The target is an Ig-like domain-containing protein.

Target sequence: MPFSVRPVIEPFHLPPSVQMGQRLSITCTVVKGDPPISLRWLRDERDLPKDGDVRIHNLADYSSTLLFDPVKPEHRANYTCVASNEAGSERHSAAMVIHGMHTTTT

Starting nanobody, numbered sequentially along the chain: QVQLAESGGGLVQPGGSLRLSCSASGGSIFLYRMGWYRQAPGKQRELVASIEAGPSDNTNYADSVKGRFTISRDNVEKRVYLEMNNLKPEDTAVYYCNADSQTDDYWGQGTQVTVSS

Co-folded model of the target and the binder:
Amino acid sequence: MPFSVRPVIEPFHLPPSVQMGQRLSITCTVVKGDPPISLRWLRDERDLPKDGDVRIHNLADYSSTLLFDPVKPEHRANYTCVASNEAGSERHSAAMVIHGMHTTTT
Amino acid sequence: QVQLAESGGGLVQPGGSLRLSCSASGGSIFLYRMGWYRQAPGKQRELVASIEAGPSDNTNYADSVKGRFTISRDNVEKRVYLEMNNLKPEDTAVYYCNADSQTDDYWGQGTQVTVSS
């Protein structure tokens, strides 16, 4: 069975340290691979929910963006983009490391 | 945008067989988990069978239909099938085709299956 060219994801990175409260996005772009191409996101190896506080915006069949507005402590996770076509799957991950400050209150 | 249309429903006697077909237009079904759901009068809609988005063809079945029903898909013709064998009166319902992804959820209008003597 001949197969299509499998997807190739352009490597993406996150800042080494992300501040709580800022806006942030991660974009996964497929630069090679025959359509149709499926893009999906995992958060710590689990599917990102459709209606959660981290939004997914797709642009054409080749680009998918996670939007954090704002970044919260619970967003600390490893985020994986999985691109799939009939030839196979490719994945690329970036870890979000959040440096927020707790005040001693109480 | 994907539009889904079911066909193949009807009246059948217990122990009989039917094949449901779901035709997709407007986009590839490769991108979606494809599924068959059913809803009997007065009951909640329930999953009957699903097949994962490509390239995987992993399938899942409700316990009540395992061994009797088979889901399959044809990505070229953009069709999803449900082969239903050894039908029982409790299989009577409207059957719906579904295409699901992280960002999209599409449904057909349904096709009636009635299992009755």

All structures here are predicted, and every effect reflects a computed assessment of the interface rather than a measurement.

Problem. With the starting nanobody as the reference, what does F30H+D105T do?

Solution. It is expected to reduce affinity. Binder F30, in CDR1, rests against target P36, S84, N85 and E86, while D105, in CDR3, only grazes target K50. Polar histidine may suit the first patch less well, but the variant cannot be placed reliably.

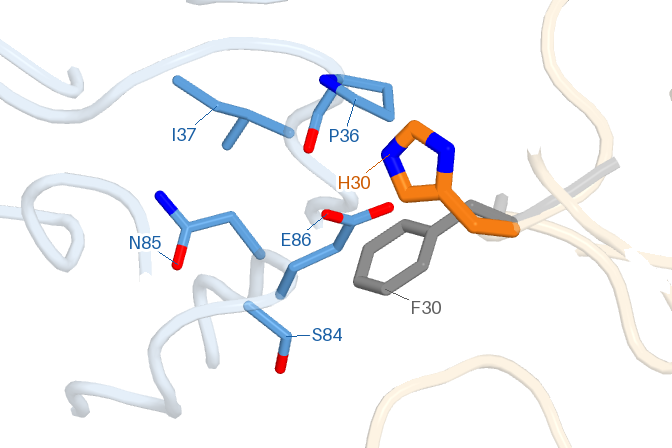
F30H overlaid on the reference pose near target P36 and S84–E86, with the old side chain gray, the new one orange and target residues blue. In every panel, a dashed line is a polar contact in that particular model; the description keeps to bonds found in a majority of the models.

Problem. How does P55D+Q102S compare with the reference?

Solution. A much weaker binder is expected, with no dependable pose. Binder P55, in CDR2, makes only slight contact, but Q102, in CDR3, lies against target R40, W41 and I56 and hydrogen-bonds to the backbone of target W41 and L48. Serine may be too short to do likewise.

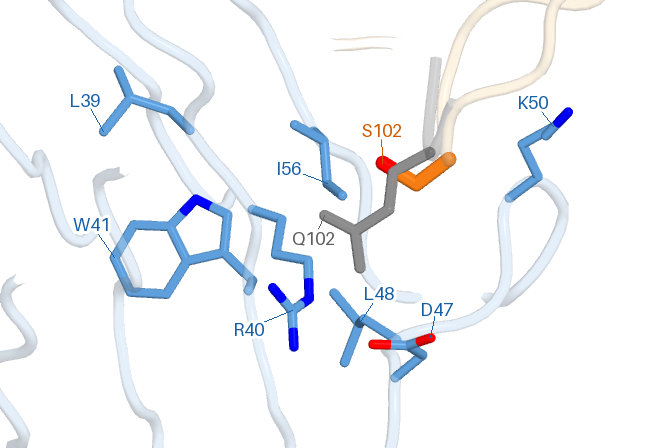
Q102S overlaid on the reference pose near target R40, W41, L48 and I56.

Problem. What follows from F30Y+L31F+D105N?

Solution. These mutations are expected to reduce affinity sharply. Binder L31 sits against target P36, I37 and S38. Enlarging both it and its neighbor could crowd that surface, although the new geometry is uncertain.

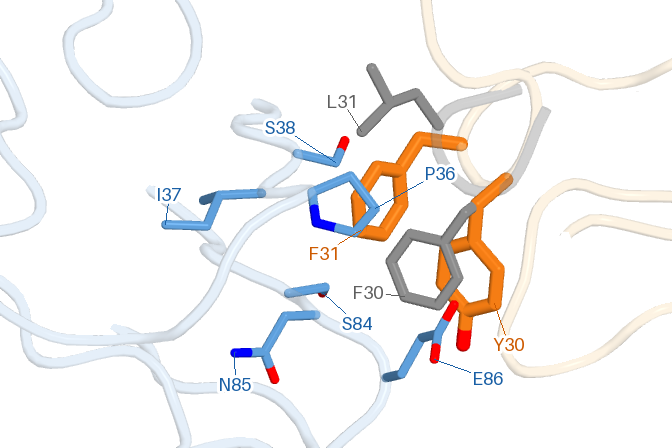
F30Y and L31F beside target P36–S38 and S84–E86.

Problem. How does S28D+L31G fare?

Solution. It is expected to enhance affinity and becomes the reference. Binder D28 keeps the serine's contact with target P36 but approaches the like-charged target D61. Binder G31 merely brushes target S38, against which binder F30 now settles. That new packing may help, though the contacts do not clearly explain the gain.

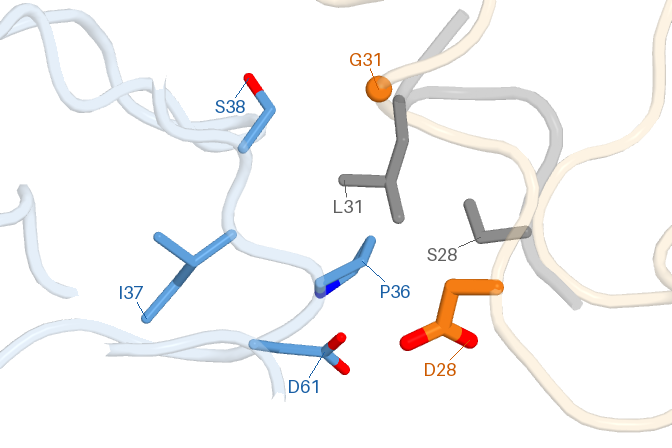
S28D and L31G with target P36–S38 and D61.

Problem. What happens when this reference receives F30W+D104T+D105L?

Solution. The variant is expected to be a far weaker binder, and its placement is unresolved. Tryptophan may overfill the site of binder F30. The CDR3 mutations also remove two negative charges near target K50, which had a hydrogen bond to the backbone of binder D104.

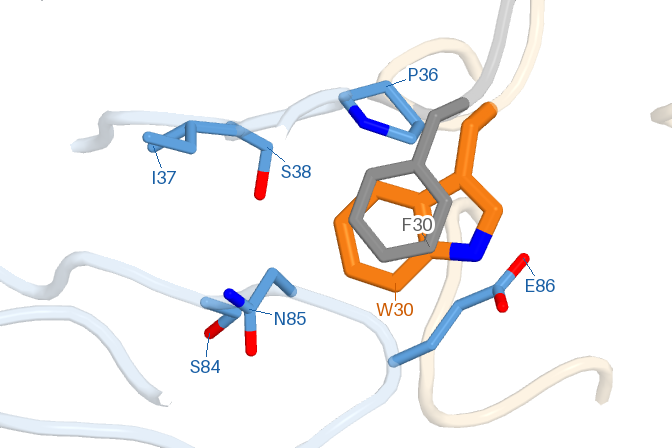
F30W among target P36, S38 and S84–E86.

Problem. What is the effect of G31L+P55G?

Solution. The pair is expected to reduce affinity greatly. Leucine returns beside target S38, and flexible glycine replaces a rigid proline that skimmed target S84, N85 and S89. Without a trustworthy pose, the loss goes unexplained.

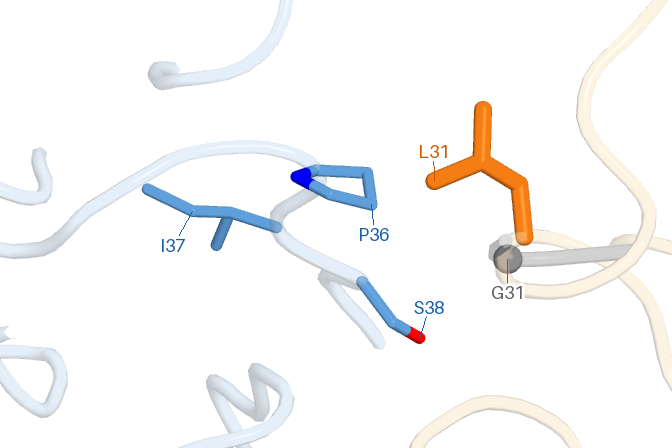
G31L next to target P36, I37 and S38.

Problem. Does F30I+Q102N help or hurt?

Solution. It is expected to give a much weaker binder. Position 30 loses the ring that spanned target P36, S38 and S84–E86, while the amide that bonded to the backbone of target W41 sits on a shorter side chain. No reliable model shows which change matters.

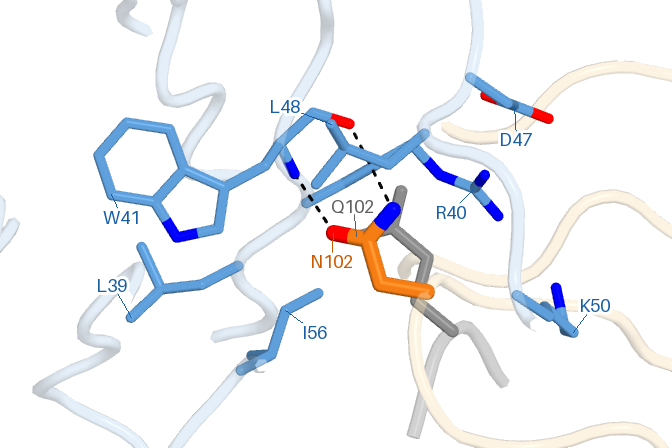
Q102N near target R40, W41 and I56.

Problem. What about F30I+P55G?

Solution. This combination is expected to reduce affinity severely, and no clear binding mode emerges. Binder F30 and P55 both meet target S84 and N85, so the mutations may disturb one patch from two loops.

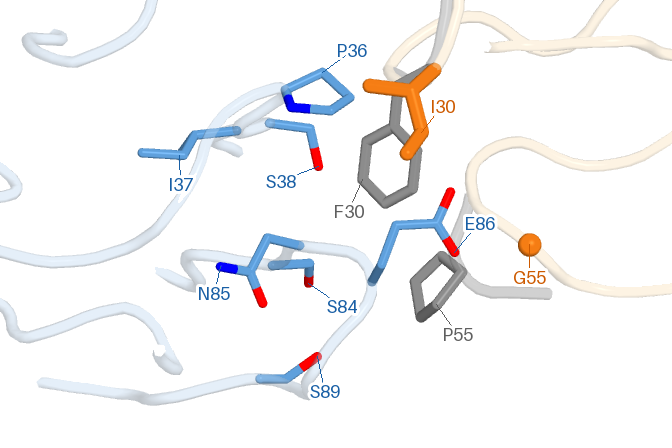
F30I and P55G overlaid on the reference pose near target P36, S84–E86 and S89.

Problem. How does F30I+P55L+S101Y perform?

Solution. A far weaker binder is expected. Besides altering the same two positions, the variant adds a bulky ring at binder S101, whose backbone bonded to target K50. Crowding is possible, but the pose is too uncertain to tell.

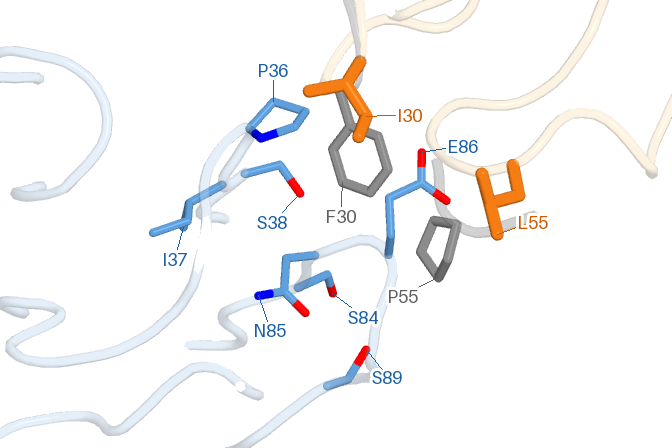
F30I and P55L overlaid on the reference pose beside target P36, S84–E86 and S89.

Problem. What comes of P55G+Q102N?

Solution. It is expected to reduce affinity. Binder G55 makes little contact, while N102 keeps the bond to the backbone of target W41 and also packs against that residue. Binder F30 gains target I37, and binder R33 forms a salt bridge with target D47 while nearing the positive target R40. However, binder D28 leaves target P36 and D61, and binder D104 loses its backbone bond to target K50. The losses may outweigh the gains.

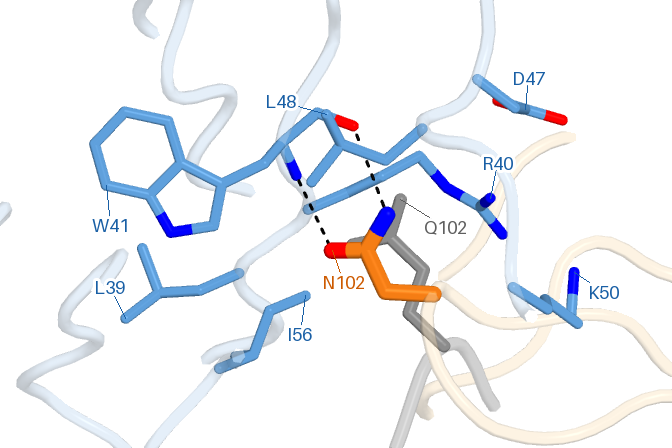
Q102N with target R40, W41, K50 and I56.

Problem. Still on the S28D+L31G reference, what does F30I+G31L do?

Solution. The variant is expected to be a much weaker binder. It shifts bulk from binder position 30 to 31, near target P36–S38, but yields no credible pose to explain the result.

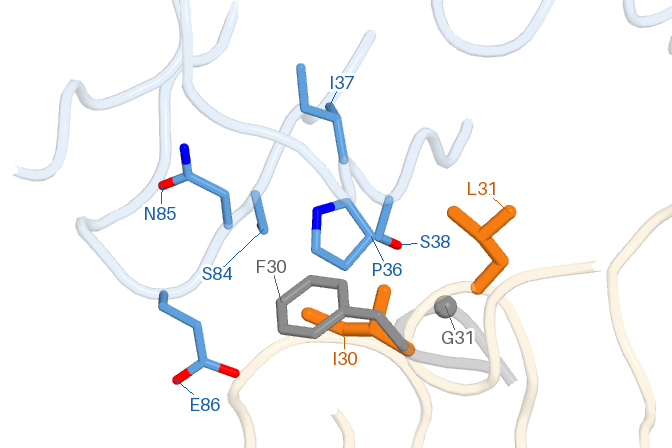
F30I and G31L near target P36–S38 and S84–E86.

Problem. And what does F30I+G31L+P55G do?

Solution. It is expected to enhance affinity, and all three mutations pass into the reference. Binder I30 keeps contact with target P36, N85 and E86. Binder L31 nestles against target P36 and I37 and bonds through its backbone to target S38. Binder G55 makes a backbone-to-backbone hydrogen bond with target N85. Binder R33 also bridges to target D47 and leans on target R40 despite their like charges, while the backbone bonds from binder S101 and D104 to target K50 disappear.

Every pair among these mutations was predicted to be far weaker, so the benefit requires all three. Perhaps glycine, which unlike proline has a backbone NH, can engage the target only when CDR1 is repacked.

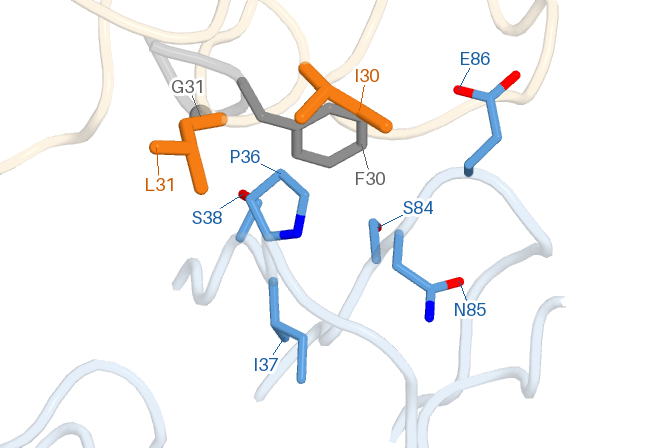
F30I and G31L beside target P36–S38 and S84–E86.

Problem. How does this reference respond to R33E+D100Q+Q102M?

Solution. The mutations are expected to reduce affinity steeply, leaving the pose undetermined. They probably break charge pairing: binder R33 had bridged to target D47, and binder D100 to target R40 and K50. Methionine also lacks an amide to bond with the backbone of target W41.

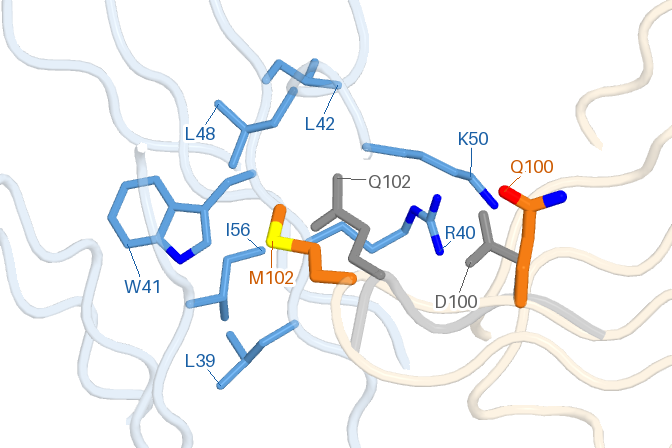
D100Q and Q102M overlaid on the reference pose near target R40, W41, K50 and I56.

Problem. What results from I30Y+D100Y+Q102E?

Solution. A much weaker binder is expected, with no settled placement. Binder Y30 adds bulk, Y100 cannot form salt bridges, and charged E102 cannot donate a hydrogen bond to the backbone of target W41. Any of these could contribute.

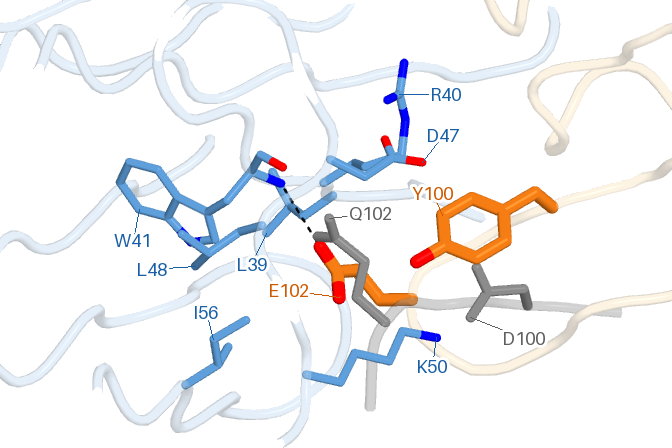
D100Y and Q102E among target R40, W41, D47 and K50.

Problem. Where does L31V+R33F stand against the reference?

Solution. It is expected to reduce affinity substantially. Valine may not reach target P36 and I37 as leucine does, and phenylalanine cannot pair with the charge of target D47. No reliable structure supports either explanation over the other.

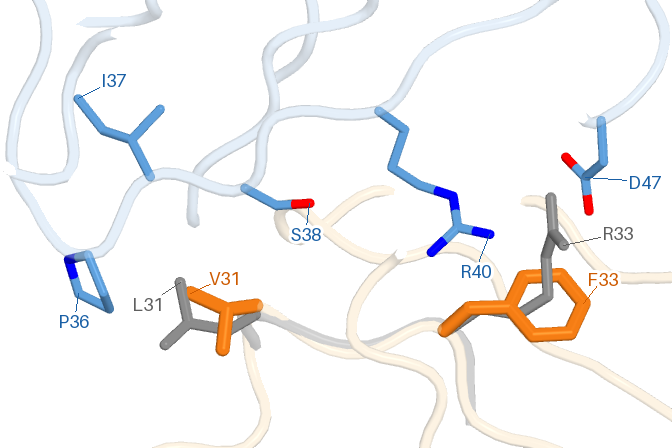
L31V and R33F overlaid on the reference pose near target P36–S38, R40 and D47.

Problem. What does Q102N+D104E do?

Solution. This variant is expected to be a stronger binder and becomes the reference. Binder N102 retains the glutamine's contacts and adds packing against target W41. Binder E104 just reaches target K50, where D104 had no stable contact. Target K50 also regains its bond to the backbone of binder S101 and meets binder D105. Meanwhile, binder L31 adds packing against target S38, and binder D28 leaves target P36. A closer CDR3 fit may explain the gain, but neither mutation can be credited alone.

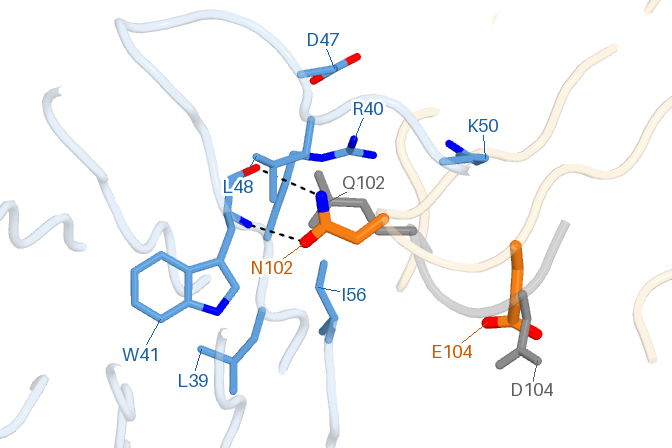
Q102N and D104E near target R40, W41, K50 and I56.

The best design overall carries S28D+F30I+P55G+Q102N+D104E, with L31 restored. Its interface is confidently modelled, and it is expected to be a far stronger binder than the starting nanobody.

Final sequence: QVQLAESGGGLVQPGGSLRLSCSASGGDIILYRMGWYRQAPGKQRELVASIEAGGSDNTNYADSVKGRFTISRDNVEKRVYLEMNNLKPEDTAVYYCNADSNTEDYWGQGTQVTVSS

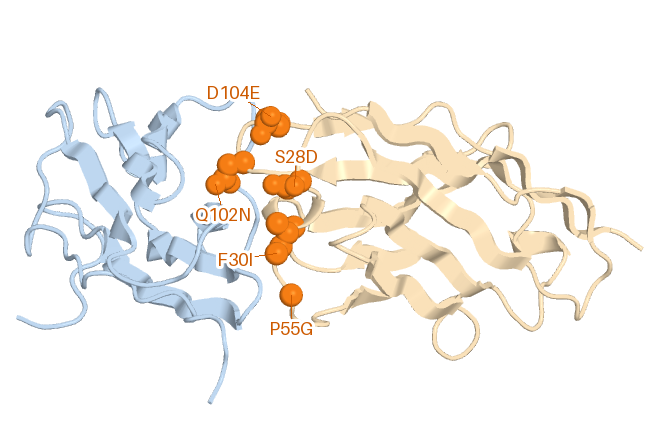
The whole final complex, with the target pale blue, the binder pale orange and side chains that differ from the start as orange spheres.

Against this target, the predictions favor aliphatic binder residues I30 and L31 around target P36, together with G55, whose backbone meets target N85. These three work as a set. They also favor complementary charges, with binder R33 facing target D47 and binder D100 facing target R40 and K50. Binder position 102 appears to need an amide that bonds to the backbone of target W41, with asparagine favored only in the final context. Binder S101, T103 and D105 complete the contacts with target K50 and I56.

The predictions argue against larger aromatics at binder position 30, loss of the charges at 33 and 100, and non-amide residues at 102. Each was tested only alongside other mutations, so these cautions remain inferences.